Client: The target is a flavodoxin-like domain-containing protein from an unclassified Lachnoclostridium.

Target sequence: MRICVIYESVTGNTRMLAEVIQKKYADMLTENPQEADVIFLGSWTDKGSFSEKMREQAEKIRGKKVFIFGTCGFGGSREYYERLFERAAALLDGSNEIIGHYYCQGKMPLSVKERYVFMLQEHPEDKRMQASLENFEEALTHPDQKDLDRLSELLDELKLA

Starting minibinder: QSKDIEEILKRDPEALRFVKLALKLLNDDGSGEGIIFIDDDGKKWVVREDENGELYADVLDPQ

Predicted structure:
Amino acid sequence: MRICVIYESVTGNTRMLAEVIQKKYADMLTENPQEADVIFLGSWTDKGSFSEKMREQAEKIRGKKVFIFGTCGFGGSREYYERLFERAAALLDGSNEIIGHYYCQGKMPLSVKERYVFMLQEHPEDKRMQASLENFEEALTHPDQKDLDRLSELLDELKLA
Amino acid sequence: QSKDIEEILKRDPEALRFVKLALKLLNDDGSGEGIIFIDDDGKKWVVREDENGELYADVLDPQ
């Protein structure tokens, strides 16, 4: 069995997940997607979906087992992660078999905090902006070791190795 | 569910203006990040704009 990991990471969040996958399957890796039996396909979240680059990569995959993974700035919601997964899955041709998925929170760029803080100055008691800033602060430590361990457990359940 | 958030914001023009301004500022850097909006029932949404400036949202916390 050969495994290919295809991903895009901008700030390192998605790379942390990809490295867990690569370490677990180190003896099975190929850089050539054509040689792979299983493709791990990963993206950071761009406007609620896969990045443009990863949408293009997803469209090229045919007749493979695919595991979808990603990171997003908003955490703590299985329903939101399922929504992100559904959008990514819709990119794949029907010849593929989706064998699993995993999403977790990842740290957001400082520029996002700066914009939340600027907007809070306009409305200092607005709980809606407080919630955005609170989420930013929660995201700072993610992906954390618990997020990585959960991914590792899901990979064990696939029984690929 | 996107329809629900848009209808809620229509009934609160000040909140709608605030949400639109916030999203414009976030989109200036091309990050595509959204904001958390908490509705009257306490339900959390991630609110974003599409390419046409229309609001859409995903449920973040189904309370």

Consultant: All structures and outcomes here are computed predictions about the interface, not measurements.

Client: The first candidate is G34->L. This binder loop glycine makes a backbone hydrogen bond to the target's Y116.

Consultant: It is predicted to be very harmful, so the starting sequence remains the working design. The binder cannot be placed reliably on the target. The loop may need glycine's flexibility or lack room for leucine.

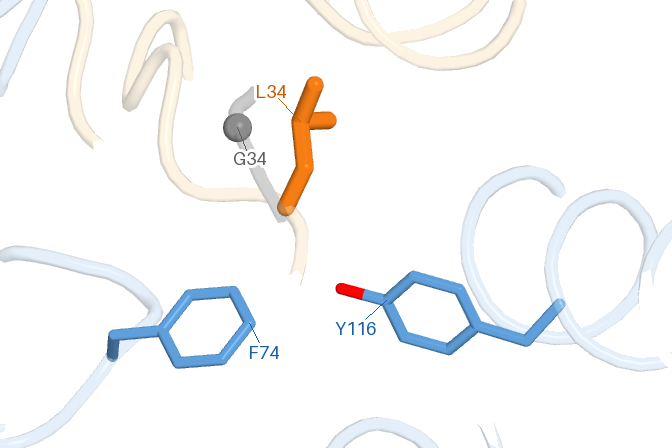
G34->L near target F74 and Y116, with the old side chain gray, the new one orange and target residues blue. Dashes in these pictures mark polar contacts in a single prediction; some don't hold up in repeat predictions, and the text doesn't count them.

Client: What about R48->Y, in the binder's second strand? The arginine lies against target K47 and hydrogen-bonds to target Y80.

Consultant: That is predicted to be helpful and becomes the working design. Tyrosine keeps both interactions and reaches target G48, while the backbones of binder G32 and target K47 form a hydrogen bond. A neutral ring probably suits a lysine neighbor better than another positive charge does.

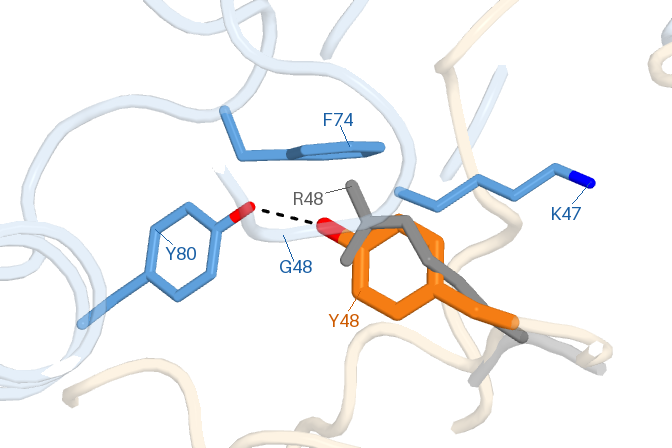
R48->Y with target K47, G48, F74 and Y80.

Client: Next is A22->M with L60->Y. The alanine, in the second helix, touches target M119; the loop leucine touches target S77 and Y80.

Consultant: The pair is predicted to be helpful, and both carry forward. M22 spans the target's R115 and M119, and Y60 hydrogen-bonds to its N135. Longer side chains seem to reach more surface, though the credit cannot be divided.

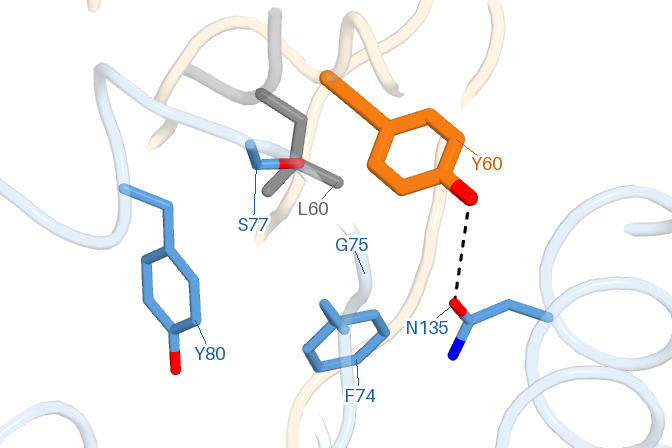
L60->Y with target F74, G75, S77, Y80 and N135.

Client: Take Q1->N, G32->Y and D58->W. The terminal Q1 grazes target E79, and G32 has that backbone bond. D58, in the third strand, meets target E79 and Y80 and forms a salt bridge with R83.

Consultant: Together they are predicted to be strongly harmful and are dropped. N1 has no lasting contact, while Y32 keeps the bond and leans on target K47. W58 touches target Y80 and R83 but cannot form the salt bridge. That loss is a plausible cause, though none of the mutations is isolated.

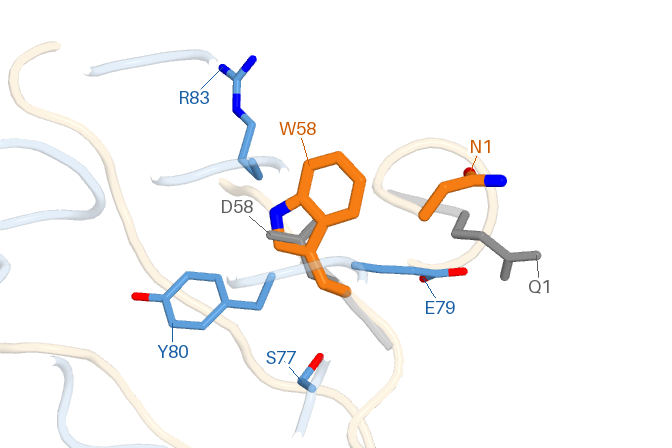
D58->W and Q1->N with target S77, E79, Y80 and R83.

Client: And Y48->D with P62->S? The tyrosine now rests against target K47, G48 and Y80; the proline, near the binder's end, skims target G75 and G76.

Consultant: The prediction is harmful, so neither stays. D48 retains only target K47, S62 remains marginal, and binder D58 switches its salt bridge from target R83 to R87. Losing the ring's coverage probably matters more than placing an acid beside lysine.

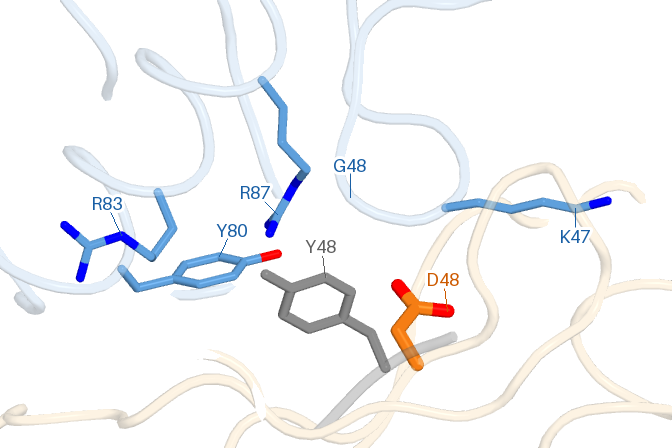
Y48->D with target K47, G48, Y80, R83 and R87.

Client: How do Q1->M, D29->V and D61->K fare? Q1 brushes target E79. In the loops, D29 forms a salt bridge with target R115, and D61 has faint contact with target G76 and S77.

Consultant: This candidate is predicted to be helpful and becomes the working design. M1 has no persistent partner, and V29 nestles against target S111 and R115. K61 makes a backbone hydrogen bond to target S77 and lies against E79. Replacing an acid near that glutamate may contribute, and the salt bridge at 29 appears dispensable in this combination.

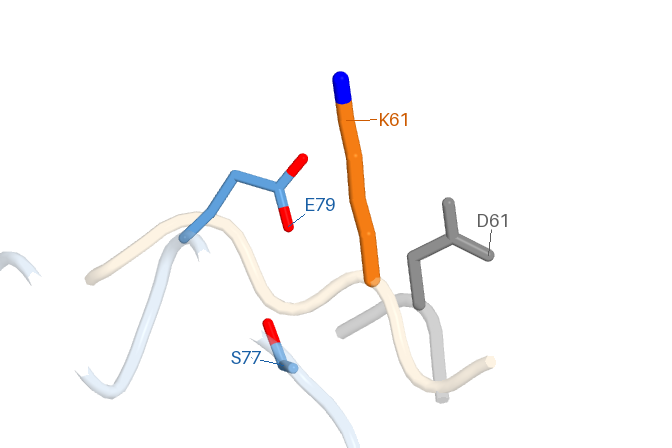
D61->K with target S77 and E79.

Client: Suppose K61->P follows, replacing the lysine that meets target S77 and E79.

Consultant: Proline is predicted to be harmful, so lysine stays. Both interactions go, as does a backbone hydrogen bond between binder Q63 and target G76. Proline lacks an amide hydrogen and restricts the backbone, which probably disturbs the tail's fit.

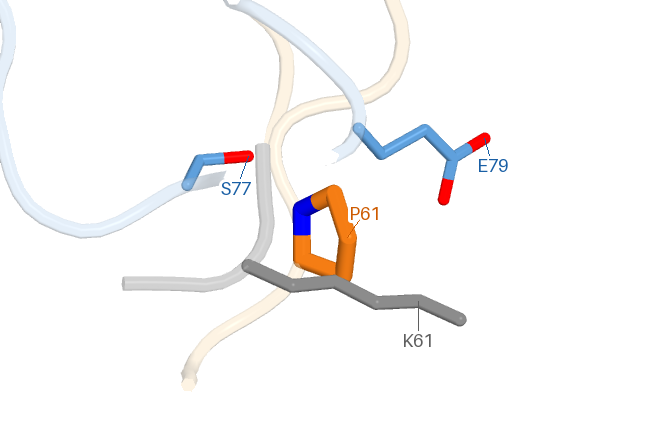
K61->P with target S77 and E79.

Client: Consider I35->L and Y60->N. I35, in the first strand, only grazes target F74, Y116 and S132. Y60 now covers target F74, G75 and S77, hydrogen-bonding to N135 and the G75 backbone.

Consultant: These are predicted to be highly harmful and are discarded. L35 reaches target M129, but N60 merely brushes target G75 and S77. Losing tyrosine's ring and hydrogen bonds is the likelier explanation, although leucine could share the blame.

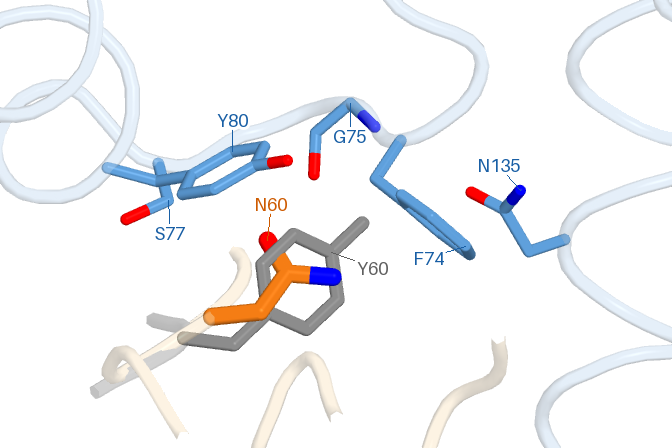
Y60->N with target F74, G75, S77, Y80 and N135.

Client: Another candidate combines V29->E, I36->K and Y60->N. V29 touches target S111 and R115, and Y60 has the contacts just described. I36, in the first strand, sits among target F74, A131, S132 and N135, with a backbone bond to S132.

Consultant: The set is predicted to be severely harmful, and the working design stands. No dependable bound arrangement emerges. Putting a charge beside target F74 and A131 could be costly, but N60 was also in the previous candidate, so K36 cannot be singled out.

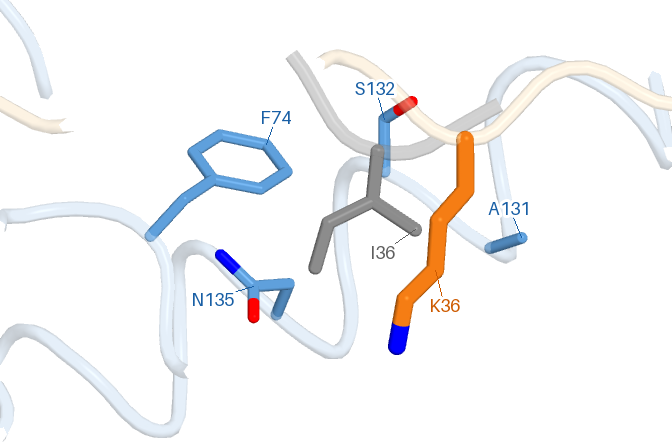
I36->K with target F74, A131, S132 and N135.

Client: What of E51->T alone? This loop glutamate forms a salt bridge with target R55.

Consultant: It is predicted to be harmless, with no clear gain, so it is not adopted. Threonine only skims target K47 and R55. The salt bridge seems to be worth little, perhaps because water competes for both charges.

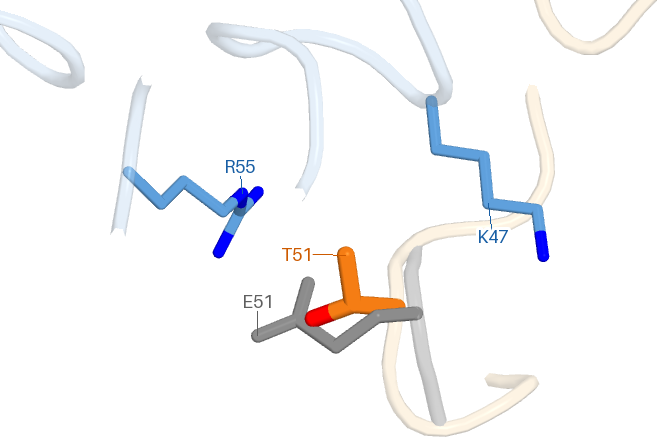
E51->T with target K47 and R55.

Client: Now D12->E, L26->M and V29->Y. The loop residue D12 grazes target R128. L26, in the second helix, rests on target V112, R115 and Y116, and V29 on S111 and R115.

Consultant: This trio is predicted to be very harmful and is set aside. E12 gains a salt bridge with target R128 and Y29 a hydrogen bond to R115. However, M26 loses target Y116, Y29 loses S111, and binder E33 loses T45 and C72. The new polar interactions apparently cannot offset a poorer fit.

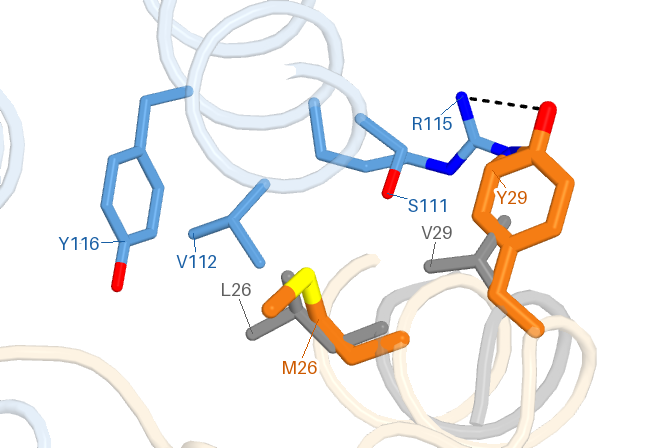
L26->M and V29->Y with target S111, V112, R115 and Y116.

Client: How about M22->A, I35->F and I36->L? M22 touches target R115, Y116 and M119. I35 has only light contacts, and I36 occupies its site beside target F74.

Consultant: Overall they are predicted to be harmless, leaving the working design unchanged. A22 gives up methionine's partners and touches target M129, as does F35. L36 preserves isoleucine's contacts. A loss at one position could be masking a gain at another.

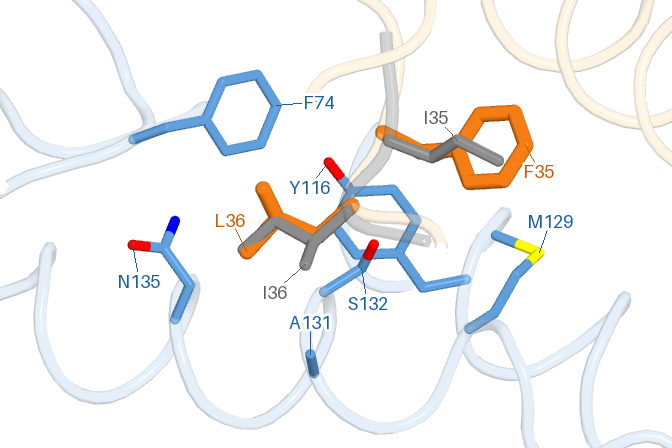
I36->L and I35->F with target F74, Y116, M129, A131, S132 and N135.

Client: Then I35->F with E51->T. I35 brushes target F74, Y116 and S132, and E51 pairs with target R55.

Consultant: This pairing is predicted to be helpful, and both enter the working design. F35 fits against target Y116 and M129, and T51 against K47 and R55. Binder E14 also gains a salt bridge with target R128. Since E51->T alone made little difference, phenylalanine probably drives the gain, filling hydrophobic space that isoleucine hardly reached.

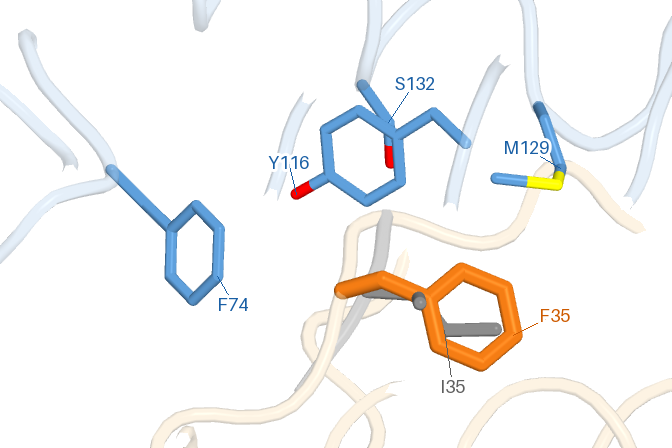
I35->F with target F74, Y116, M129 and S132.

Client: What happens with G32->K and T51->Q? G32 bonds to the backbone of target K47, and T51 touches target K47 and R55.

Consultant: They are predicted to be harmless but bring no advantage, so neither is kept. K32 retains the bond and adds contact with target K47, while Q51 touches only R55. A bond between backbones can evidently survive a change of side chain.

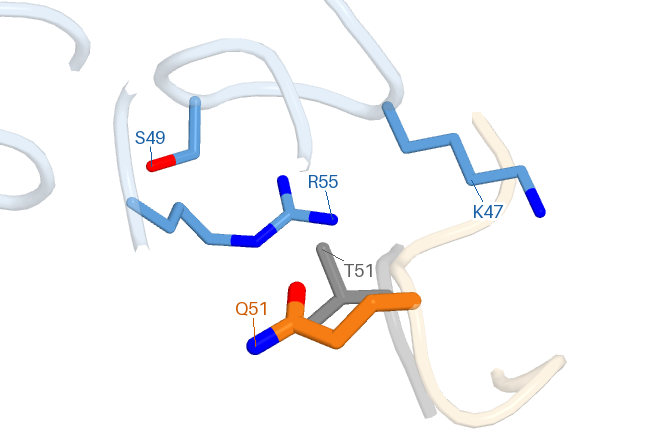
T51->Q with target K47, S49 and R55.

Client: Take R17->A, L21->R and I36->L. In the second helix, R17 has no regular partner and L21 touches target M119. I36 meets target F74, A131, S132 and N135.

Consultant: Harmless is the prediction, and the working design stays as it is. A17 remains unengaged, and R21 keeps target M119 while forming a salt bridge with E122. L36 again reproduces isoleucine's contacts, suggesting that either aliphatic shape fits.

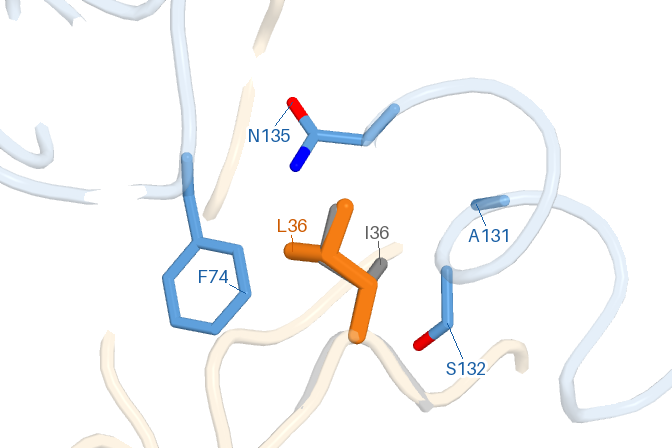
I36->L with target F74, A131, S132 and N135.

Client: And V59->E? This third-strand valine makes only glancing contact with target S77, E79 and Y80.

Consultant: The mutation is predicted to be harmless and is not carried forward. Glutamate is equally detached, which probably explains why its charge matters so little.

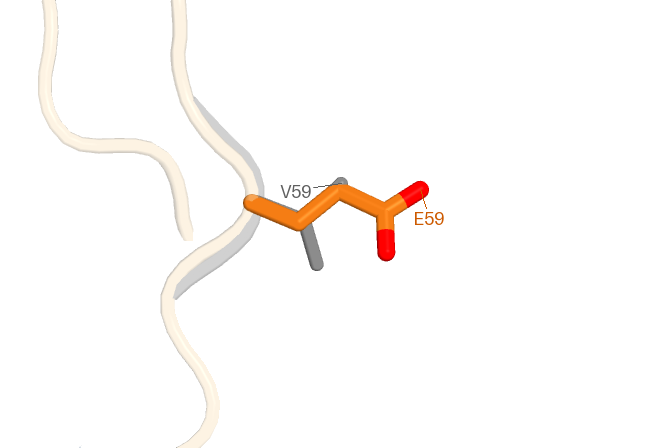
V59->E, with no target residue close enough to be drawn.

Client: Consider the loop mutations R11->D and S31->D. R11 has no consistent target contact, and S31 skims target V112.

Consultant: Both together are predicted to be harmless, and the working design holds. D11 stays clear of the target, while D31 settles against V112. Binder G34 regains its bond to target Y116, but binder I38 loses its hold on target R128, so the shifts may cancel.

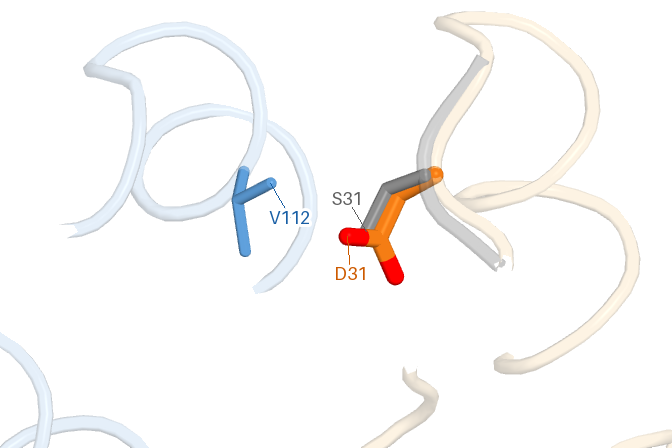
S31->D with target V112.

Client: What about L21->R with V59->E? L21 lies against target M119, and V59 grazes target S77, E79 and Y80.

Consultant: This too is predicted to be harmless and is not adopted. R21 keeps target M119 and again pairs with E122, while E59 stays peripheral. The added salt bridge brings no evident benefit, possibly because it is exposed to water.

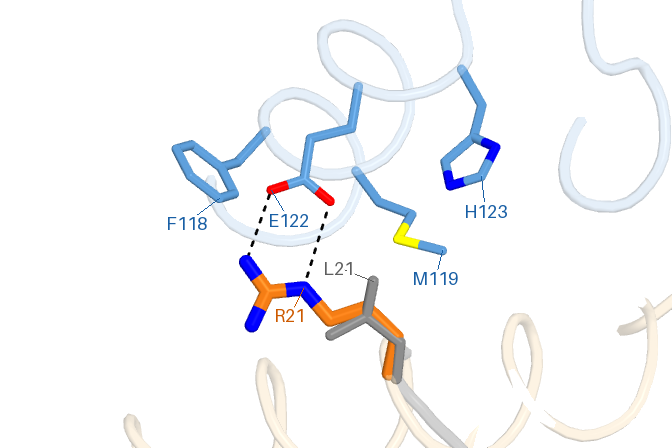
L21->R with target F118, M119, E122 and H123.

Client: Which design comes out best overall?

Consultant: The working design carrying Q1->M, A22->M, D29->V, I35->F, R48->Y, E51->T, L60->Y and D61->K. It is predicted to be far better than the start, with a confidently modelled interface.

Its sequence is: MSKDIEEILKRDPEALRFVKLMLKLLNDVGSGEGFIFIDDDGKKWVVYEDTNGELYADVYKPQ

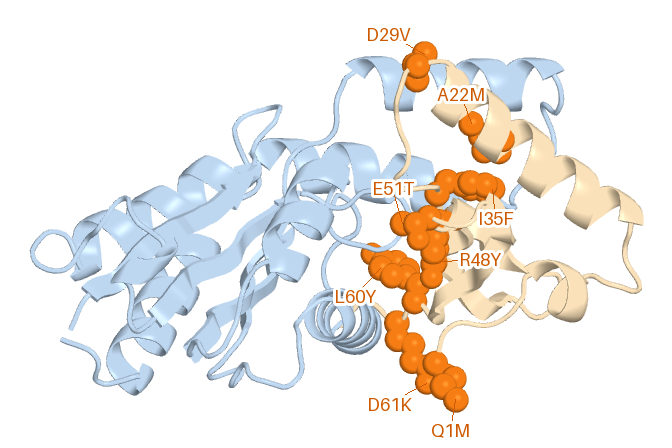
The whole final complex, with the target pale blue, the binder pale orange and side chains that differ from the start as orange spheres.

Client: So what does this target want from a binder?

Consultant: The predictions favor hydrophobic coverage of the target helix bearing V112, R115, Y116 and M119, supplied by binder F18, M22, L25, L26 and V29. In the first strand, they favor phenylalanine at 35 against target Y116 and M129, and isoleucine or leucine at 36 beside target F74.

They also favor tyrosine at 48 by target K47 and G48, and at 60 by target F74 and G75. Aspartate at 58 complements target R83 or R87, and lysine at 61 suits target S77 and E79. Binder positions 11, 17, 21, 31, 51 and 59 appear tolerant, and the salt bridges from 21 and 51 add little.

The predictions argue against leucine in place of G34 and against proline at 61. With less certainty, since these mutations came in combinations, they disfavor small polar replacements for either tyrosine, a charge at 36, tryptophan at 58, and methionine at 26 together with tyrosine at 29.